# A minibinder against a CopG family ribbon-helix-helix protein

The binder covered an exposed strand of its target and the adjoining helices, a largely hydrophobic surface bordered by charged side chains. The target was a ribbon-helix-helix protein of the CopG family from Pseudomonadota, and the binder was a 76-residue minibinder. All structures and effects on binding described here came from computed models of the complex, and none was measured.

Target sequence: MKRPKDETLSIRTSRDIKQLLRIAAERERRSIASMIEVLILKYAQEQGLQAEAPLEEETKKGKGSDGTH

Starting binder sequence: SEEDEDYFKIKITEEDGTVTATIYLITGGDTTTEVTISVKVKSPEQRRRFIRAVRRAVEELIALAEEAARRRRLLN

Structure prediction before any mutation:
């Protein structure tokens, strides 16, 4: 049973895409994850949306080491 | 063979007006990469726009990978 608004999409690609992506990542000096993020943020912005990377939530809560002072 | 194809799986979830896309790269039945991006939406249309942006980003990534592979072959 899945949540009511969940959707799943699949995009087929070439066999061995993982190796092809590694080559591209080396040329861009980025991780595969970073390349995906950058492209999603770019195209979301073109659609007039404010997309968020996953990192911002952790840093705001990250004052946990301050709990003793 | 079609069962051996690699593909991107994109899972879309929504909670409190925030739509989250999780992108997985599936190779040989294994998940090898996972990315999560969120956007606040105010309408079903904005949700559709976000999903369209995610699909386009993945398609562009595939194109970039194929181009990089072609250039590497030429350098060898």

In the starting model, the binder's first strand paired with the target's strand, with backbone hydrogen bonds from binder Asp6, Phe8, Ile10 and Ile12 to target Thr13, Ile11, Leu9 and Glu7, respectively. The binder's long helix and parts of its other strands lay against the target's helices. Each variant was built on the best design so far, called the incumbent, and compared with it. All substitutions refer to the binder.

Variant 1. Ile10His made predicted affinity fall sharply. Binder Ile10, in the first strand, had made a backbone hydrogen bond with target Leu9 and rested its side chain on target Ile11. The histidine variant could not be placed reliably on the target, so its contacts were unknown. A polar ring was probably a poor replacement for a branched hydrocarbon in this hydrophobic stretch of the strand pairing. The starting design remained the incumbent.

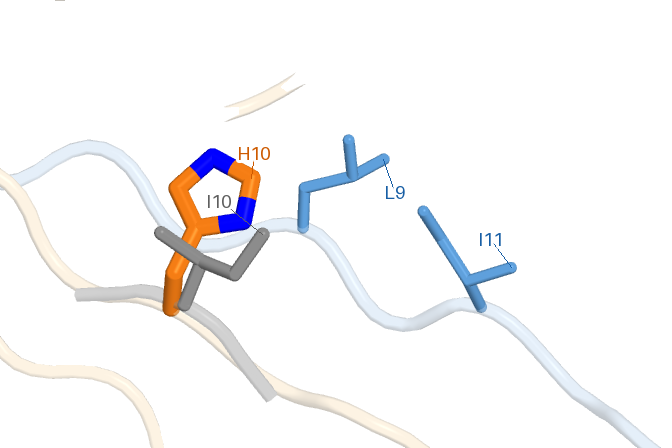
Ile10His beside target Leu9 and Ile11, with the old side chain in gray, the new one in orange and target residues in blue. Only one of the repeated predictions is pictured each time, with dashes for its possible hydrogen bonds; the text goes by what most predictions agree on, which may be fewer bonds.

Variant 2. Val35Met/Ala53Met came out behind in the prediction and was dropped. In the third strand, Met35 touched target Ala33, Ile36 and Glu37, as valine had. In the helix, Met53 kept alanine's contacts with target Tyr43 and Ala44 and reached on to Gln47 and Leu49. Elsewhere, binder Ile10, Ile23 and Ile37 lost contact with target Ile11, Ile40 and Glu37, respectively. The added bulk may have eased the surfaces apart, although neither methionine was tested alone.

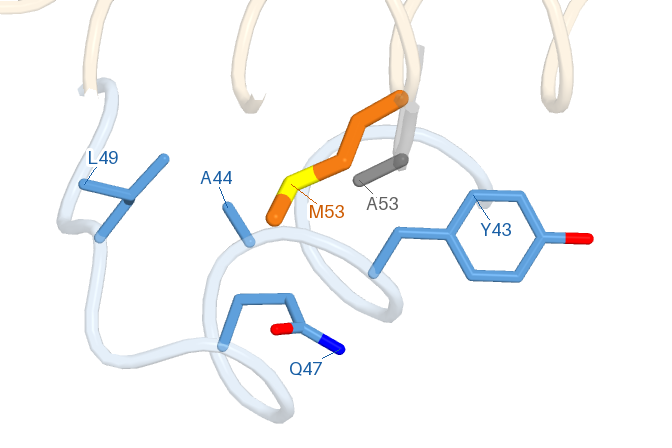
Ala53Met with target Tyr43, Ala44, Gln47 and Leu49.

Variant 3. With Asp6Gly/Gln46Glu, predicted affinity rose, and the pair entered the incumbent. At the start of the first strand, Gly6 preserved the backbone hydrogen bond to target Thr13 but gave up aspartate's packing against target Arg15 and Ile17. In the helix, Glu46 lay against target Leu49 just as glutamine had. These contacts did not explain the gain. Glycine may have let the end of the strand relax, but either substitution could have been responsible.

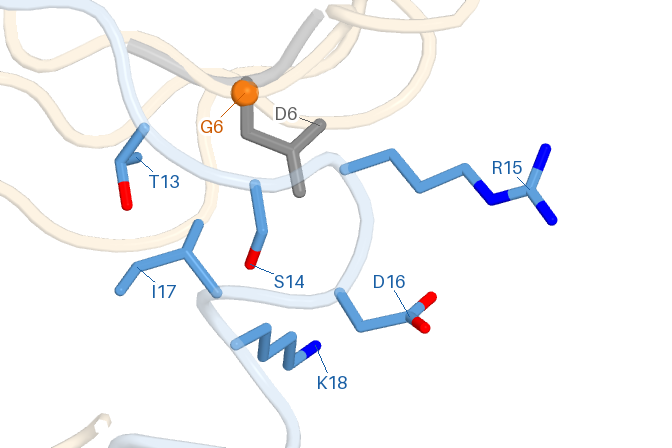
Asp6Gly alongside the target segment from Thr13 to Lys18.

Variant 4. Arg71Lys left predicted affinity essentially unchanged. Near the end of the binder's helix, both arginine and lysine lay against target Arg27. The exchange kept one positive charge next to another, which probably explained why it mattered so little. The incumbent retained Arg71.

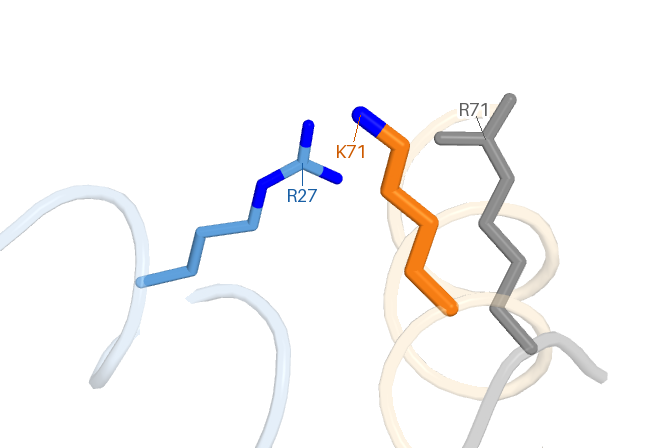
Arg71Lys next to target Arg27.

Variant 5. Lys11Gln was computed to be neutral and was not adopted. Although it belonged to the pairing strand, binder Lys11 only grazed target Glu7 and Thr8, and glutamine did the same. The lysine's charge therefore seemed to contribute little, even with a target glutamate nearby.

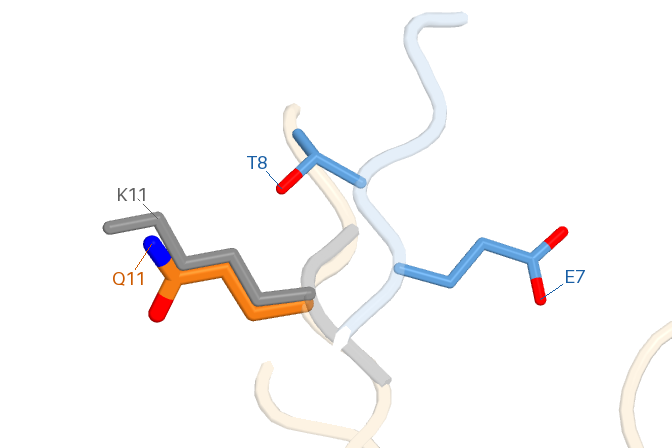
Lys11Gln with target Glu7 and Thr8.

Variant 6. Thr32Tyr/Val54Leu came out level with the incumbent in the prediction. In the third strand, Tyr32 kept threonine's contact with target Lys18 and extended to target Ile32. In the helix, Leu54 met target Ile40 as valine had. Binder Asp4 also gained a salt bridge to target Arg15, while binder Ile12 and Val39 gained packing against target Leu9 and Leu49, respectively. The added contacts brought no clear predicted benefit, and neither substitution was kept.

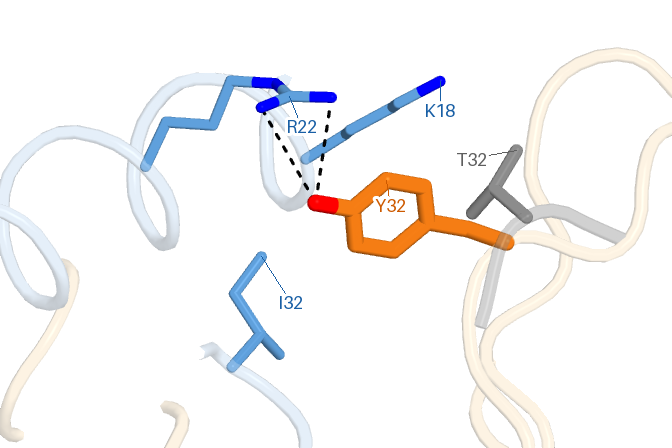
Thr32Tyr with target Lys18, Arg22 and Ile32.

Variant 7. Val35Thr/Ile37Val was computed to be favorable, and both third-strand substitutions were carried forward. In the incumbent, Val35 had touched target Ala33 and Ile36. Threonine, similar in shape but bearing a hydroxyl, held those contacts and added packing and a hydrogen bond with target Glu37. The shorter Val37 let go of that glutamate while staying on target Ile40. Binder Phe8, Leu25 and Glu34 picked up contacts, whereas binder Ile23 and Thr32 lost some. Giving the target's carboxylate a polar partner plausibly helped, though the two substitutions were never separated.

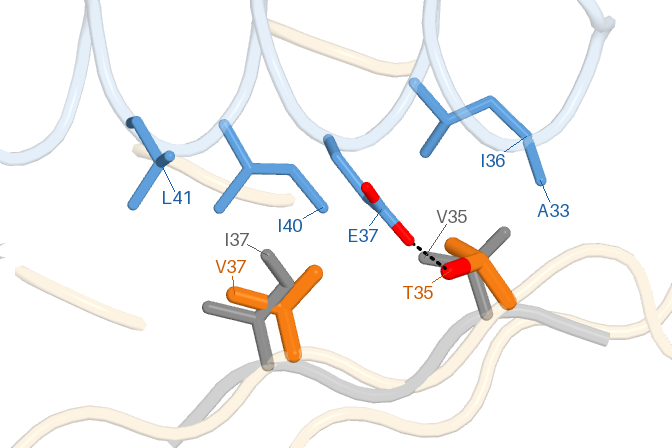
Val35Thr/Ile37Val with target Ala33, Ile36, Glu37, Ile40 and Leu41.

Variant 8. Phe8Tyr/Ile10Leu came out far behind in the prediction and was discarded. Both first-strand positions kept their backbone hydrogen bonds, and Leu10 touched target Leu9 as isoleucine had in the incumbent. Tyr8, however, lost phenylalanine's packing against target Thr13 and Ile17, and binder Arg55 came away from target Ile11. The new hydroxyl may have been hard to accommodate, and leucine generally favors strands less than isoleucine does. The loss could not be assigned to either alone.

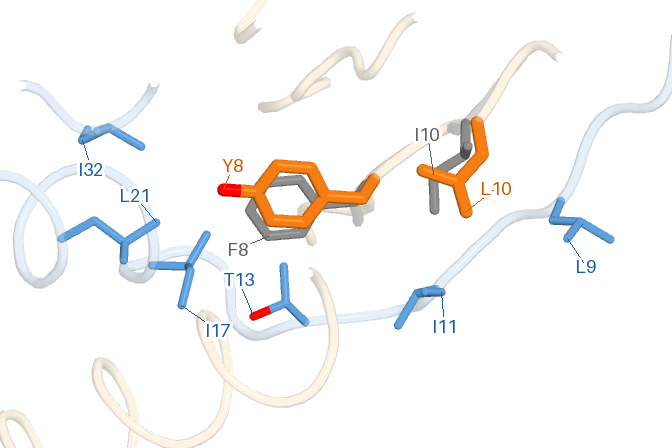
Phe8Tyr/Ile10Leu with target Leu9, Ile11, Thr13, Ile17, Leu21 and Ile32.

Variant 9. Ile10Tyr was computed to be strongly unfavorable. Tyrosine retained the backbone hydrogen bond and packing with target Leu9 and also reached target Ile11. Contacts shifted elsewhere: binder Tyr7, Phe8 and Ile23 gained packing, but binder Glu34 and Arg55 lost some, and the hydrogen bond from binder Thr35 to target Glu37 disappeared. Together with the histidine and leucine variants, this suggested that position 10 needed the compact, beta-branched hydrocarbon of isoleucine, which stayed in place.

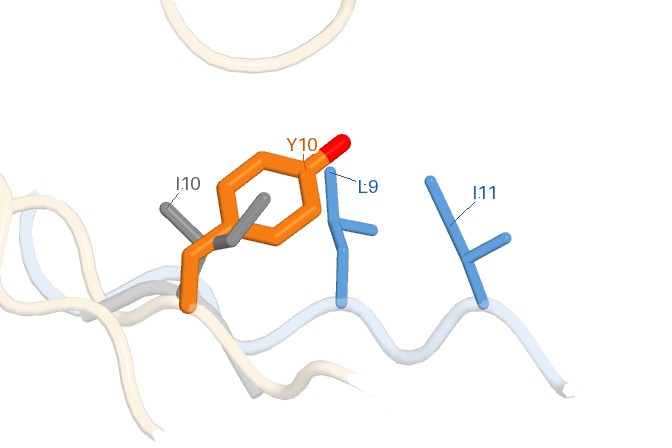
Ile10Tyr with target Leu9 and Ile11, the old binder superimposed on the new pose.

Variant 10. For Leu61Gln/Arg72Trp, predicted affinity fell steeply, and the incumbent stood. Binder Leu61, in the helix, had sat among target Leu21, Met35, Ile36 and Leu39. Glutamine occupied the same site, putting a polar amide in hydrophobic surroundings. Farther along, Trp72 kept the contact with target Ile23 and added one with Arg27, but forfeited arginine's salt bridge to target Glu26. Binder Phe8 also lost its packing against target Thr13 and Ile17. Burying the amide and removing the salt bridge were both plausible costs, and this variant could not distinguish them.

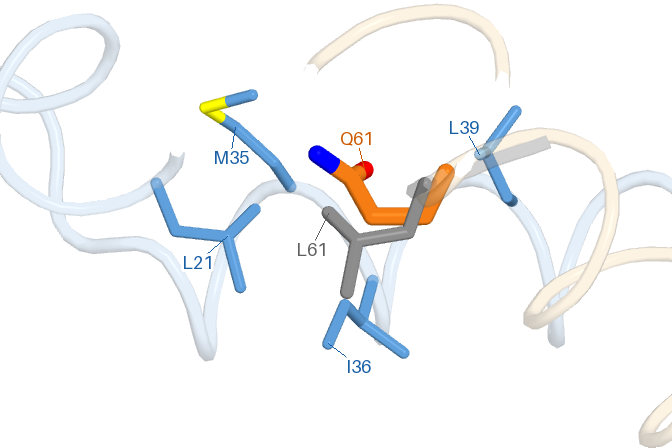
Leu61Gln among target Leu21, Met35, Ile36 and Leu39.

Variant 11. Ser1Val lowered predicted affinity and was rejected. At the binder's N terminus, neither serine nor valine made a lasting contact with the target. The only contact change was new packing between binder Ile23 and target Ile36, which left the decline unexplained.

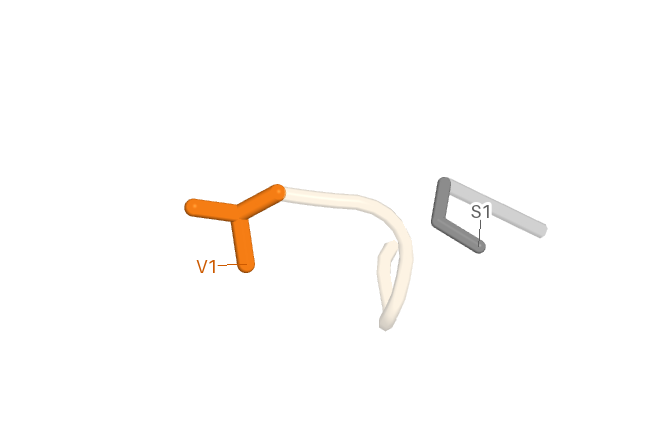
Ser1Val with the old binder superimposed on the new pose and no target residue near enough to be drawn.

Variant 12. Val58Leu/Arg71Tyr was computed to be unfavorable, so neither helix substitution was retained. Leu58 kept valine's contact with target Ile11 and extended to target Ile36. Arg71 had only brushed target Arg27 in this incumbent, and tyrosine found no consistent partner. Binder Ile10 and Ile23 gained packing, but binder Phe8 parted from target Thr13 and Ile17. A larger residue at position 58 may have crowded the neighboring strand pairing, although an effect of Tyr71 could not be excluded.

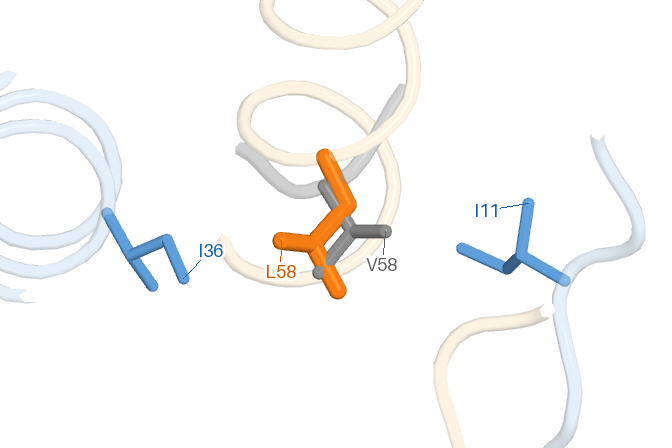
Val58Leu with target Ile11 and Ile36.

Variant 13. Leu64Phe made no appreciable difference to predicted affinity. In the helix, leucine had made only glancing contact with target Ala24 and Leu39, whereas phenylalanine settled against target Ala24 and Glu28. Meanwhile, binder Glu60 lost contact with target Leu39, and binder Ala68 with target Ile23. The local gain may have been offset by these losses a helical turn to either side. Leu64 was kept.

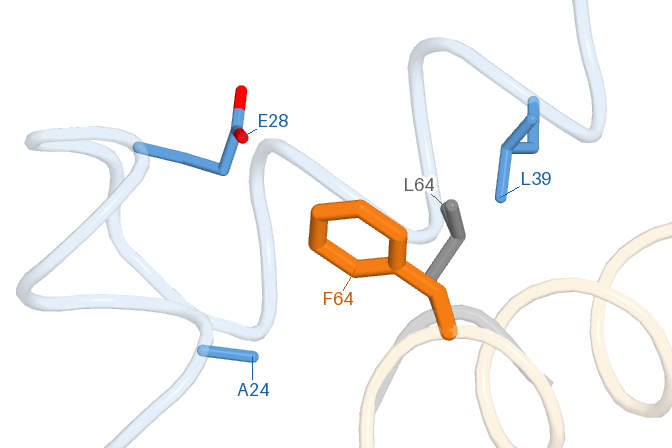
Leu64Phe with target Ala24, Glu28 and Leu39.

Variant 14. Arg47Tyr came out behind the incumbent in the prediction and was set aside. From early in the helix, Arg47 had packed against target Lys5, hydrogen-bonded to its backbone and formed a salt bridge with target Glu7. Tyrosine instead touched target Arg3 and offered Glu7 a hydrogen bond. Among other shifts, the salt bridge from binder Glu5 to target Arg12 was lost. A neutral ring apparently could not replace arginine's combination of charge pairing and backbone recognition.

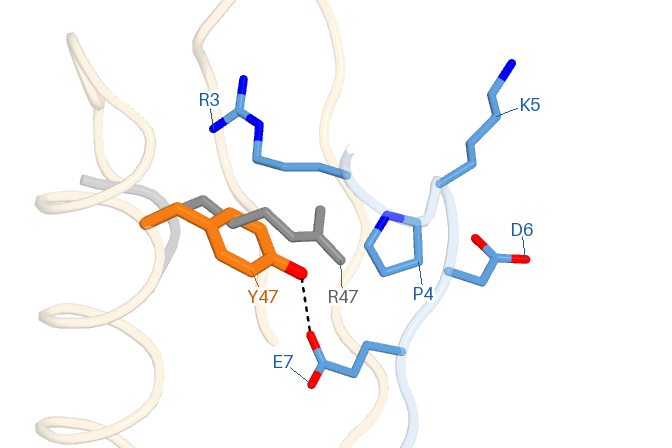
Arg47Tyr alongside the target segment from Arg3 to Glu7.

Variant 15. Glu34Leu raised predicted affinity and became part of the incumbent. In the third strand, glutamate had lain against target Ile36, while leucine packed against target Ile32. Binder Ile23 regained contact with target Ile40, and binder Glu59 lost its contact with target Ile11. A hydrocarbon side chain probably suited this patch of isoleucines better than a carboxylate, which is costly to withdraw from water.

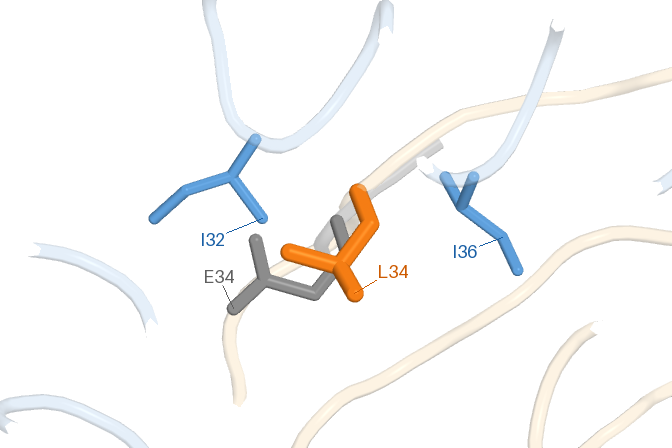
Glu34Leu with target Ile32 and Ile36.

Variant 16. After Asp4Gly/Glu5Asn, predicted affinity stayed about the same, and the pair was not adopted. In the binder's N-terminal loop, position 4 only skimmed target Arg15, whether as aspartate or glycine. Asn5 gave up glutamate's salt bridge to target Arg12 and made only faint contact with target Thr13 and Arg15. That bridge seemed to be worth little, as is common for ion pairs on exposed loops.

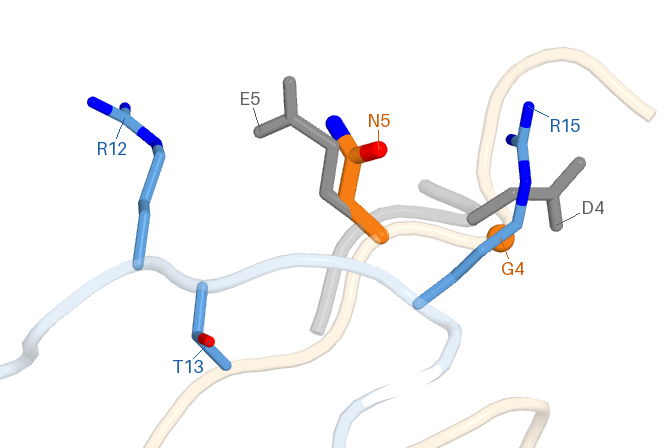
Asp4Gly/Glu5Asn with target Arg12, Thr13 and Arg15.

The best design overall was variant 15, which carried Asp6Gly/Glu34Leu/Val35Thr/Ile37Val/Gln46Glu. It came out far ahead of the starting design in the prediction, and its interface was modelled with confidence.

Final binder sequence: SEEDEGYFKIKITEEDGTVTATIYLITGGDTTTLTTVSVKVKSPEERRRFIRAVRRAVEELIALAEEAARRRRLLN

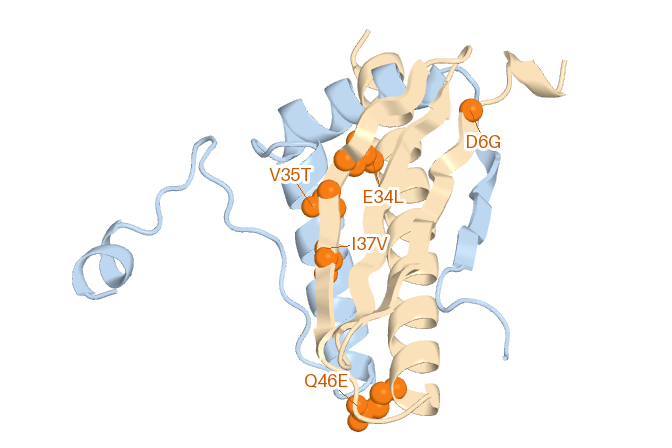
The final complex, with the target in pale blue, the binder in pale orange and the side chains that differ from the start as orange spheres.

Against this target, the predictions favored a binder that paired its backbone with the target's strand through positions 6, 8, 10 and 12, with phenylalanine at 8 and isoleucine at 10. Every variant that replaced Ile10 lost heavily in predicted affinity. Along the binder's helix, the favored design placed Leu61 in the hydrophobic site formed by target Leu21, Met35, Ile36 and Leu39, and kept small nonpolar residues at 53 and 58, although these positions were changed only in pairs.

In the binder's third strand, the predictions preferred a hydrophobic leucine at 34 against target Ile32, and a hydrogen-bonding threonine at 35 facing target Glu37, accompanied by valine at 37. Among the binder's charges, Arg47 opposite target Glu7 had the clearest support, while those at 4, 5 and 11 appeared dispensable. The models argued against rings at binder positions 10 and 47 and, less directly, against a polar residue at 61 or added bulk where the surfaces already met.